# Antibody substitutions against a Rhizobium prophage antirepressor-like protein

The antibody Fv studied here covered a largely hydrophobic surface on a prophage antirepressor-like protein from Rhizobium. Strands supplied methionine, leucine and phenylalanine side chains, while neighbouring helices added both nonpolar and charged ones.

Target sequence: MNFPRINTMTTEMHTGDVQRLRFVVLNGSAAYFLAKDVGSLIGLRADDDGDYRSVLEQFGISFFDAVVSDQSGPIGSHALITEQDYKRLIAEAIKRLAVA

Starting Fv: VH: QVQLVQSGAEVKKPGASVKVSCKASGYTFTDYAIHWVRQAPGQGLEWMGTIVPELNLKNYAQKFQGRVSMTRDTSTSTVYMELSSLRYEDTAVYYCARASRNLTFSLADLLNSPLDYWGQGTLVTVSS VL: QSVLTQPASVSGSPGQSITISCTGTSSDVGDDGYVSWYQQHPGKAPKLMIYEVSKRPSGVSSRFSGSKSGNTASLTISGLQAEDEADYYCFSFLNYTQAVFGGGTKLTVL

Here is the predicted structure of the unmutated complex.
């Protein structure tokens, strides 16, 4: 079984805490990001269940579920967003920070 | 006329930290990743990590995880590499280098980009 | 951490062709991995000579060429000249977040 392998980068949150950003590359070129990492990175509030889907949908973001893996094997199904939508979310977050 | 200009040579004692700066000019600083690479005397090149300034994303070589920190100041177009708990074997020339592709391409392409422009190098000597 | 293996040294005479090898694994050199090559003269910063296995940056002589077969990338310098005497490093990404240099090859022009 060849589930896509997680790649991880890090950043600092506004609190100084280190935040991870996980993504997978499909078909050798297209990056897809774990929706919950993106939501946390840009400071969105999750639902009571820790889910970012409803807030991301308000930005017009579509996502799909896929099983992803790490060095230990599959780590379950995760909501993924496209790189294009990731870029849109980052641009919107930057605009909100500039206004605030 | 892309240019990366690094801070001057440093002499440090074991156990100290060093912070090397790399000031970029001639391009849109926040659009390109910067890599840090070191070279001990008489040795080869060793990749240390990457910073993507616009997104403040970093990734460090496993060897340096826990000792290296890469930061940036977008107002001065400068990246920094800080190496802590210095040892004698950390004596090296430290280079910053720019990835050739910017964020208007895909992140995957940016992270796979070759290093097209290099700073002049900063000698860090660790001695007692 | 993966290691890219290069010969420690190679030599050639002016006008000849030489090839420097860079051997890794299927996960860095052999798959869809991109390999780049850097030239370094003593006391100078490295210079990009070849990227994406075989592409040359603007301003790099067509005497420099690159190729890949299996888990081995190769840098070939034709029409060898005295100024080609330098250290040469291959560089590959293990994945999108990790990268590694080869050990380096000293080219001597005799």
């Amino acid at each position: 079984m060849n589930f896509p392998r997680i790649n991880t980068m890090t950043t600092e949150m506004h609190t100084g805490d280190v935040q991870r950003l996980r993504f997978v590359v499909l078909n050798g070129s297209a990056a897809y990001f774990l929706a919950k990492d993106v939501g946390s990175l840009i400071g969105l509030r999750a639902d009571d269940d820790g889910d970012y889907r409803s807030v991301l949908e308000q930005f017009g973001i579509s996502f799909f579920d896929a099983v992803v893996s790490d060095q230990s094997g599959p780590i379950g199904s995760h909501a993924l967003i496209t790189e294009q939508d990731y870029k849109r979310l980052i641009a919107e977050a930057i605009k909100r920070l500039a206004v605030a | 006329q892309v240019q990366l200009v690094q801070s001057g040579a440093e002499v440090k004692k074991p156990g100290a930290s060093v912070k090397v700066s790399c000031k970029a000019s001639g391009y849109t600083f926040t659009d390109y990743a910067i890599h840090w690479v070191r070279q001990a005397p008489g040795q080869g090149l060793e990749w240390m990590g990457t910073i993507v300034p616009e997104l403040n994303l970093k990734n460090y070589a496993q060897k340096f995880q826990g000792r290296v920190s890469m930061t940036r100041d977008t107002s001065t177009s400068t990246v920094y590499m800080e190496l802590s708990s210095l040892r004698y074997e950390d004596t090296a020339v430290y280079y910053c280098a720019r990835a050739s592709r910017n964020l208007t391409f895909s992140l995957a392409d940016l992270l796979n980009s070759p290093l097209d422009y290099w700073g002049q190098g900063t000698l860090v000597t660790v001695s007692s | 951490q993966s290691v890219l293996t290069q010969p420690a040294s190679v030599s050639g005479s002016p006008g000849q062709s030489i090839t420097i090898s860079c051997t890794g694994t299927s996960s860095d050199v052999g798959d869809d991995g991109y390999v780049s090559w850097y030239q370094q003269h003593p006391g100078k910063a490295p210079k990009l000579m070849i990227y994406e296995v075989s592409k040359r940056p603007s301003g790099v002589s067509s005497r420099f060429s690159g190729s890949k077969s299996g888990n081995t990338a190769s840098l070939t310098i034709s029409g060898l000249q005295a100024e080609d005497e330098a250290d040469y490093y291959c560089f590959s990404f293990l994945n999108y977040t990790q990268a590694v240099f080869g050990g380096g090859t000293k080219l001597t022009v005799l």

All structures and binding changes were computed, and none was measured at the bench. Residues are numbered sequentially along each chain rather than by an antibody scheme.

At the start, heavy-chain CDR-H2 lay along target Met9 to Thr11 and reached Tyr86 and Ile90. CDR-H3 made backbone hydrogen bonds to target Glu83 and Lys87, and light-chain CDR-L3 covered target Asn7, Phe23 and Val25.

## Candidate 1

The heavy chain received glutamate in place of Thr104 and phenylalanine in place of Leu107, both in CDR-H3. Thr104 had grazed target Lys87, while Leu107 had rested on target Phe33 and hydrogen-bonded through its backbone to Glu83.

Predicted binding was much stronger than at the start, and both substitutions were kept. Phe107 retained the old contacts and added target Met9 and Phe23, whereas Glu104 still only grazed Lys87. The ring probably filled the hydrophobic patch more fully, although neither substitution was tested alone.

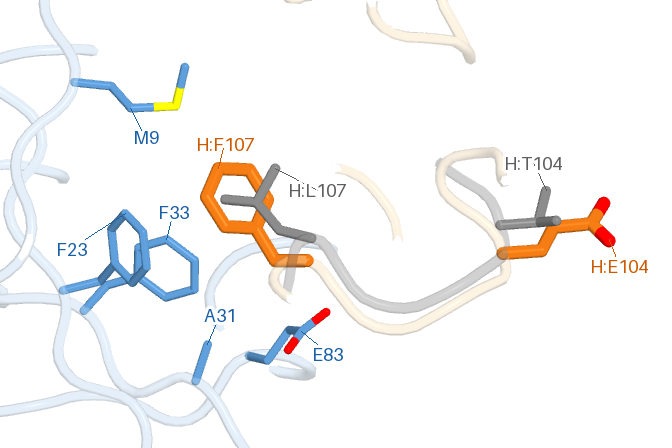
Phenylalanine in place of heavy-chain Leu107 and glutamate in place of Thr104 near target Met9, Phe23 and Phe33, with old side chains gray, new ones orange and target residues blue. In every panel, a dashed line is a polar contact in that particular model; only those that persist from model to model count as bonds in the text.

## Candidate 2

Valine went in place of light-chain Thr97, a CDR-L3 residue that had touched target Phe23.

This candidate was predicted to bind better and became the best design so far. Val97 contacted target Asn7 and Met9 as well as Phe23. Hydrogen bonds appeared from heavy-chain Asn59 to the target Thr8 backbone and from the light-chain Tyr96 backbone to target Asn7, though heavy-chain Phe107 lost Met9. Exchanging a hydroxyl for a methyl likely suited this nonpolar spot while adding little bulk.

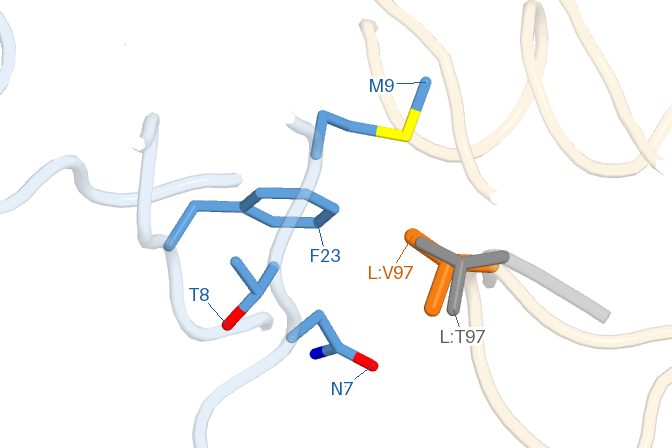
Valine in place of light-chain Thr97, beside target Asn7, Thr8, Met9 and Phe23.

## Candidate 3

This candidate had phenylalanine in place of heavy-chain Leu55 and aspartate in place of light-chain Gly33. Leu55, in CDR-H2, had touched target Ile90 and made a backbone hydrogen bond to Thr11. Gly33, in CDR-L1, had no stable contact.

Predicted binding was weaker than for candidate 2, so the pair was dropped. Phe55 added target Tyr86 but lost the Thr11 bond, and Asp33 found no partner. The larger ring may have displaced the loop's backbone.

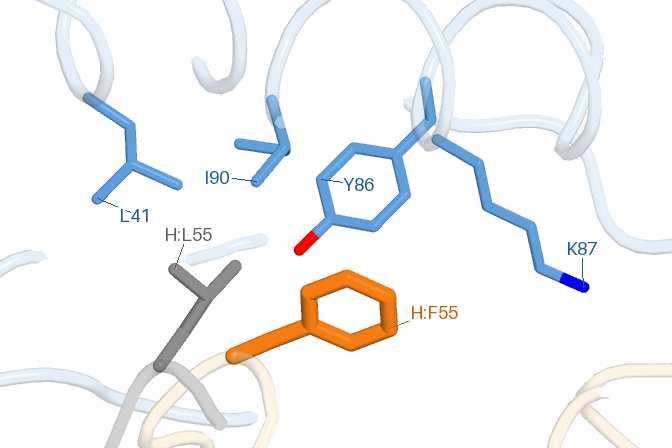
Phenylalanine in place of heavy-chain Leu55, near target Tyr86 and Ile90.

## Candidate 4

The heavy chain took glutamine in place of Leu57 and serine in place of Phe107. Leu57, in CDR-H2, had lain against target Met9 and Leu21, and Phe107 against target Phe23 and Phe33.

The pair was predicted to bind far worse and was discarded. The Fv could not be placed reliably, leaving its new contacts unknown. Polar side chains presumably matched the hydrophobic strand surface poorly.

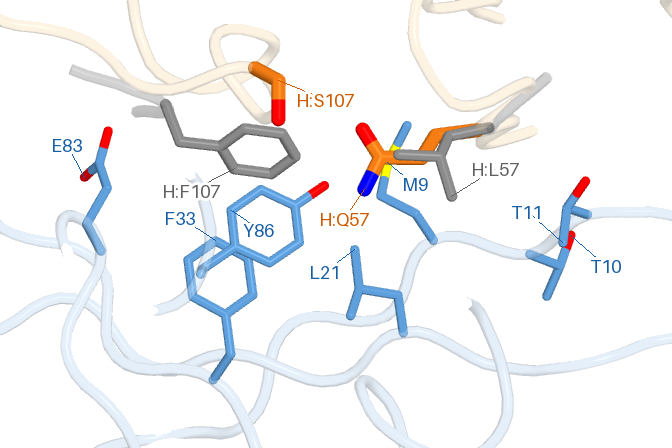
Glutamine in place of heavy-chain Leu57 and serine in place of Phe107, overlaid on the earlier pose near target Met9, Leu21 and Phe33.

## Candidate 5

Phenylalanine in place of heavy-chain Leu55 was paired with tyrosine in place of heavy-chain Leu103, in CDR-H3. Leu55 had contacted target Thr11 and Ile90, and the Leu103 backbone had bonded to target Lys87.

Predicted binding was much weaker, and candidate 2 stood. Phe55 again traded Thr11 for Tyr86. Tyr103 leaned on Lys87, but neither its backbone nor that of heavy-chain Phe105 still bonded to it. The added packing apparently did not repay the lost hydrogen bonds.

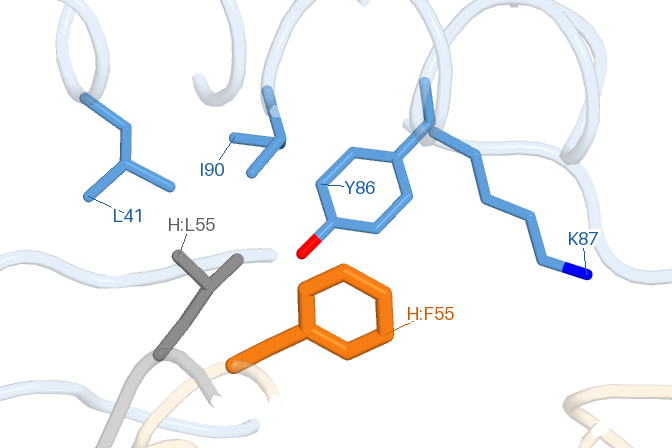
Phenylalanine in place of heavy-chain Leu55, with target Tyr86, Lys87 and Ile90.

## Candidate 6

Leucine went in place of heavy-chain Glu54 in CDR-H2, and asparagine in place of light-chain Asp28 in CDR-L1. Neither old residue had a lasting target contact.

The result was predicted to bind better than candidate 2 and replaced it as the best design so far. Leu54 reached target Ile94 and heavy-chain Leu57 regained target Thr11, while Asn28 remained unengaged. Extending the hydrophobic contact along the helix is a plausible reason, but each substitution also removed a negative charge, and their effects were not separated.

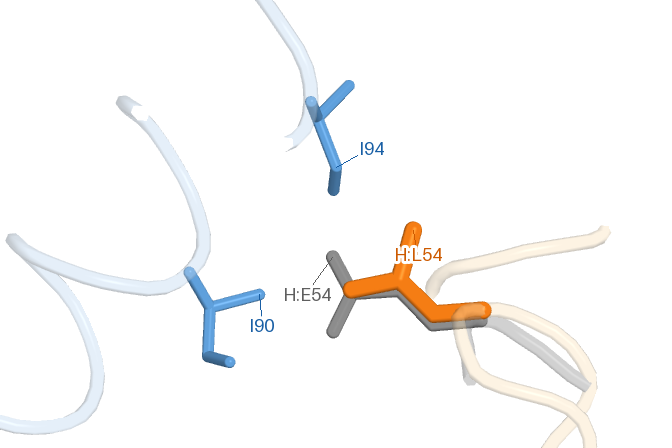
Leucine in place of heavy-chain Glu54, beside target Ile90 and Ile94.

## Candidate 7

Heavy-chain CDR-H3 received asparagine in place of Phe105 and tyrosine in place of Ser106. The Phe105 backbone had bonded to target Lys87, and Ser106 had brushed target Ser29 and Glu83.

Predicted binding was about the same, and neither substitution was adopted. Asn105 kept the bond, as a backbone interaction would allow. Tyr106 settled against target Ser29 and Ala30 without evident net benefit.

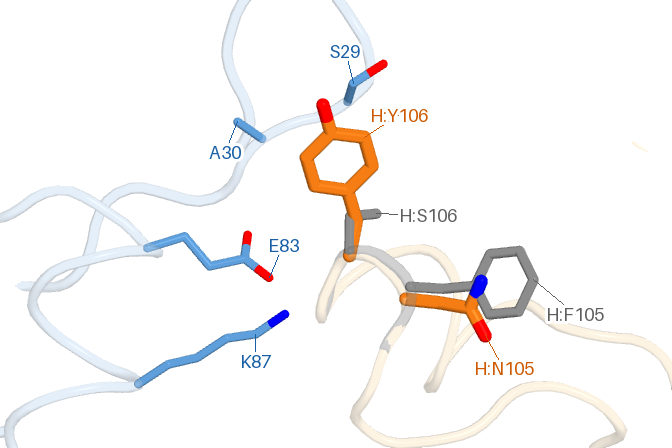
Asparagine in place of heavy-chain Phe105 and tyrosine in place of Ser106, near target Ser29, Ala30 and Lys87.

## Candidate 8

The heavy chain took threonine in place of Leu57 and aspartate in place of Leu111. Leu57 had covered target Met9, Thr11 and Leu21, while Leu111, in CDR-H3, had touched target Met9 and Phe23.

This candidate was predicted to bind far worse and was set aside. No dependable arrangement of the complex emerged. Burying a carboxylate against methionine and phenylalanine would probably be costly, compounding the loss of leucine at position 57.

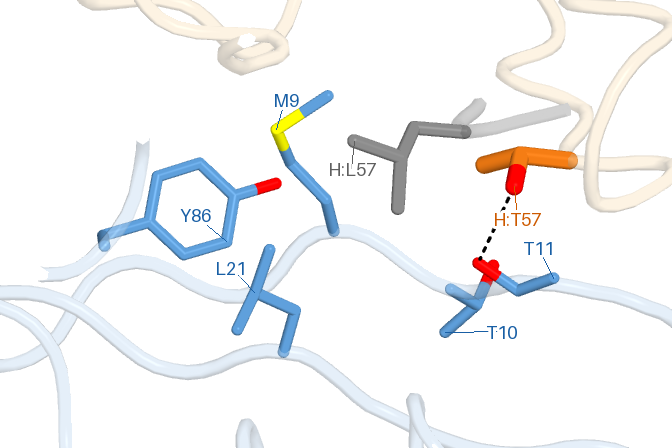
Threonine in place of heavy-chain Leu57, near target Met9, Thr11 and Leu21.

## Candidate 9

Phenylalanine went in place of heavy-chain Leu103, and leucine in place of heavy-chain Phe107. The Leu103 backbone had bonded to target Lys87, and Phe107 had spanned target Met9, Phe23 and Phe33 in candidate 6.

Predicted binding became much weaker, so neither was kept. Phe103 had no stable contact, and Leu107 held only Phe23 and the bond to target Glu83. This fitted a preference for a ring at position 107, though losing the Lys87 bond may also have mattered.

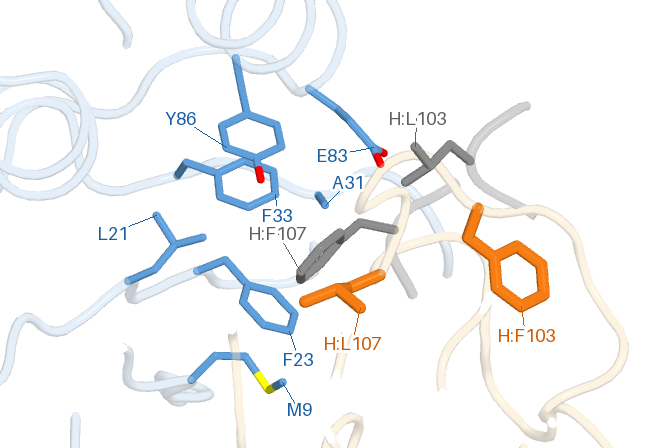
Phenylalanine in place of heavy-chain Leu103 and leucine in place of Phe107, with target Met9, Phe23 and Phe33.

## Candidate 10

The heavy chain carried lysine in place of Leu57 and isoleucine in place of Leu103. The former leucine had touched target Met9, Thr11 and Leu21, and the latter had bonded to target Lys87.

The pair was predicted to bind far worse and was dropped. Its placement was too uncertain to read contacts from, but a charge beside Met9 and Leu21 was a likely liability.

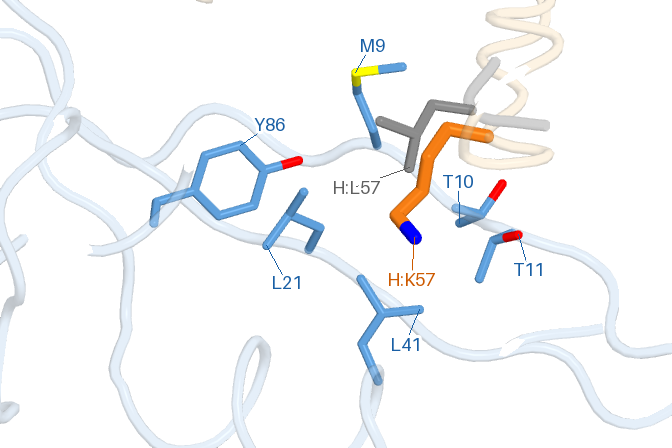
Lysine in place of heavy-chain Leu57, near target Met9, Leu21 and Leu41.

## Candidate 11

Isoleucine in place of heavy-chain Leu57 accompanied proline in place of light-chain Tyr96. Leu57 had contacted target Met9, Thr11 and Leu21, while Tyr96, in CDR-L3, had covered target Asn7, Phe23 and Val25.

Predicted binding was far weaker, leaving candidate 6 in place. Ile57 lost Thr11, and Pro96 kept the tyrosine's partners. Despite some new CDR-H2 contacts, heavy-chain Asn59 and Leu103 lost their hydrogen bonds to target Thr8 and Lys87. Proline's constrained backbone or isoleucine's branching may have shifted the loops.

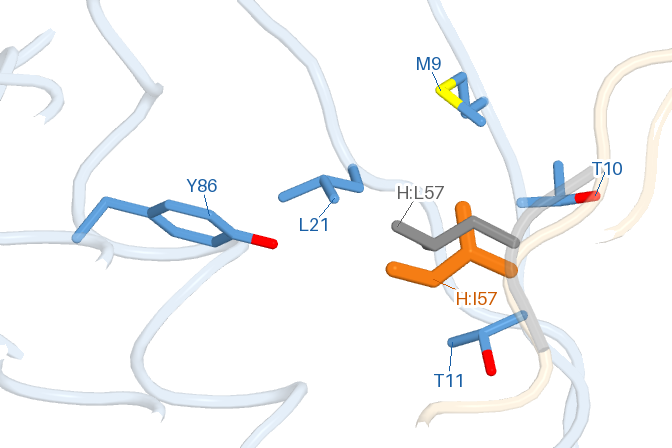
Isoleucine in place of heavy-chain Leu57, beside target Met9, Thr11 and Leu21.

## Candidate 12

This candidate had phenylalanine in place of heavy-chain Leu55 and aspartate in place of light-chain Gln98. Leu55 had engaged target Thr11 and Ile90, whereas Gln98, in CDR-L3, had no regular partner.

It was predicted to bind worse and was not retained. Asp98 made no stable contact, and Phe55 again gained Tyr86 while losing the Thr11 bond. Heavy-chain Asn56 gained a bond to Thr11, but heavy-chain Leu54, Leu57 and Asn59 lost target Ile94, Thr11 and Thr8 respectively, suggesting that the ring unsettled CDR-H2.

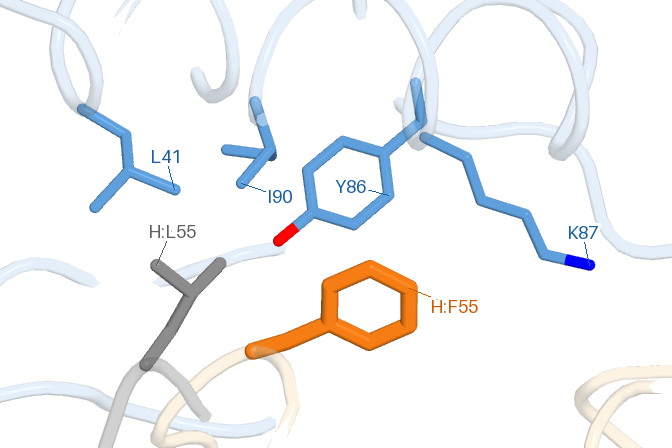
Phenylalanine in place of heavy-chain Leu55, among target Leu41, Tyr86 and Ile90.

## Candidate 13

Tyrosine went in place of heavy-chain Phe105, whose backbone had bonded to target Lys87, and asparagine in place of heavy-chain Ser106, which had skimmed target Ser29 and Glu83.

Predicted binding was essentially unchanged, and candidate 6 stayed. Tyr105 preserved the bond, and Asn106 added one to the Ser29 backbone. Both positions seemed tolerant of different side chains.

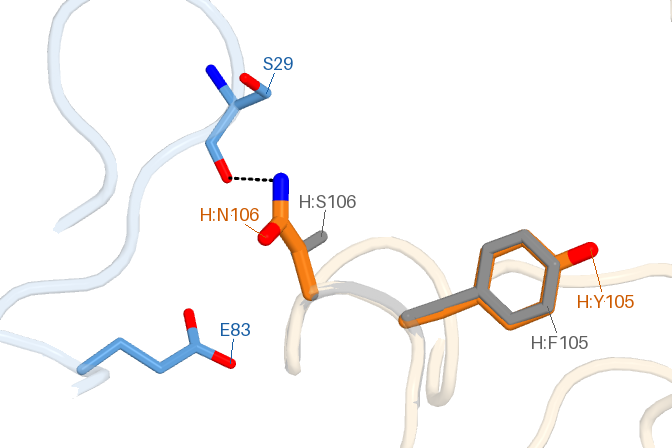
Tyrosine in place of heavy-chain Phe105 and asparagine in place of Ser106, near target Ser29 and Glu83.

## Candidate 14

Leucine was put in place of light-chain Val97, which had sat against target Asn7, Met9 and Phe23.

This substitution alone made predicted binding much weaker, and it was dropped. Leu97 kept those partners and added target Thr8, but heavy-chain Lys58 lost a backbone hydrogen bond to target Thr10, and heavy-chain Asn59 lost its bond to Thr8. The longer side chain probably crowded the strand that CDR-H2 gripped.

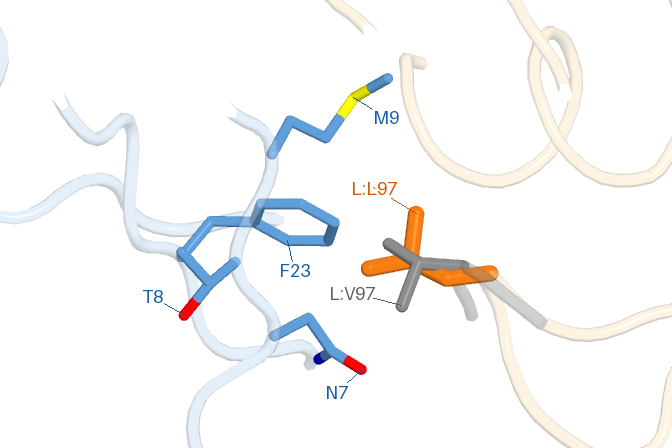
Leucine in place of light-chain Val97, beside target Asn7, Thr8, Met9 and Phe23.

## Candidate 15

Threonine went in place of heavy-chain Leu57, which had rested on target Met9, Thr11 and Leu21.

The candidate was predicted to bind worse and was not kept. Thr57 touched target Met9 and Thr10 but not Thr11 or Leu21, while heavy-chain Asn59 and light-chain Val97 lost Met9. Threonine was probably too short and polar. The larger decline in candidate 8 suggested that aspartate at heavy-chain position 111 had done further harm.

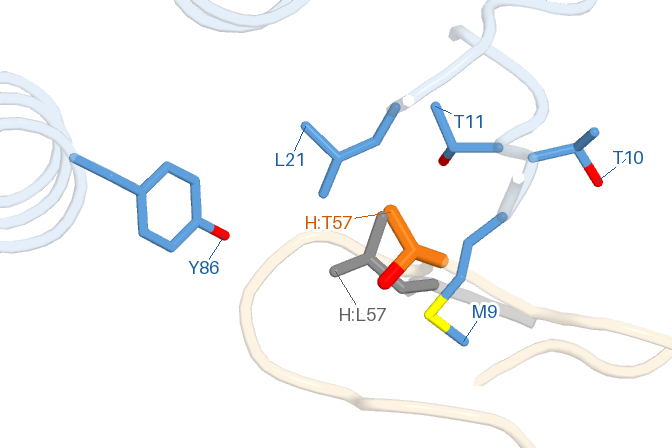
Threonine in place of heavy-chain Leu57, with target Met9, Thr10 and Leu21.

## What the predictions favored

Candidate 6 was the best overall, with a confidently modelled interface and far stronger predicted binding than the start. Its heavy chain carried leucine in place of Glu54, glutamate in place of Thr104 and phenylalanine in place of Leu107. Its light chain carried asparagine in place of Asp28 and valine in place of Thr97.

Final Fv: VH: QVQLVQSGAEVKKPGASVKVSCKASGYTFTDYAIHWVRQAPGQGLEWMGTIVPLLNLKNYAQKFQGRVSMTRDTSTSTVYMELSSLRYEDTAVYYCARASRNLEFSFADLLNSPLDYWGQGTLVTVSS VL: QSVLTQPASVSGSPGQSITISCTGTSSNVGDDGYVSWYQQHPGKAPKLMIYEVSKRPSGVSSRFSGSKSGNTASLTISGLQAEDEADYYCFSFLNYVQAVFGGGTKLTVL

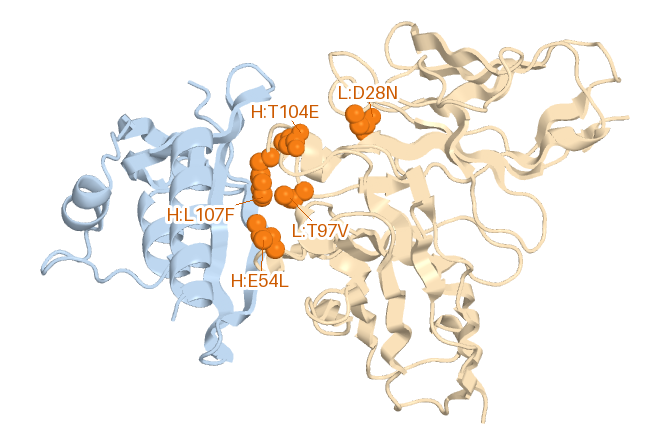
The final complex, with the target pale blue, the binder pale orange and side chains that differ from the start as orange spheres.

The predictions favored closely fitted nonpolar side chains over target Met9, Leu21, Phe23 and Phe33: leucine at heavy-chain 57 and 111, phenylalanine at heavy-chain 107 and valine at light-chain 97. Leucines at heavy-chain 54 and 55 appeared to suit target Ile94 and Ile90. Only positions 57 and 97 were tested alone, so the other preferences are less certain.

They also favored preserving hydrogen bonds from CDR-H2 to target Thr8, Thr10 and Thr11, and from the CDR-H3 backbone to target Lys87. Heavy-chain 105 and 106 tolerated change, whereas every candidate replacing heavy-chain Leu103 or light-chain Tyr96 was predicted to bind far worse. The main things to avoid were polar or charged groups on the hydrophobic patch, and extra bulk at heavy-chain 55 or light-chain 97, where added packing came at the expense of hydrogen bonds.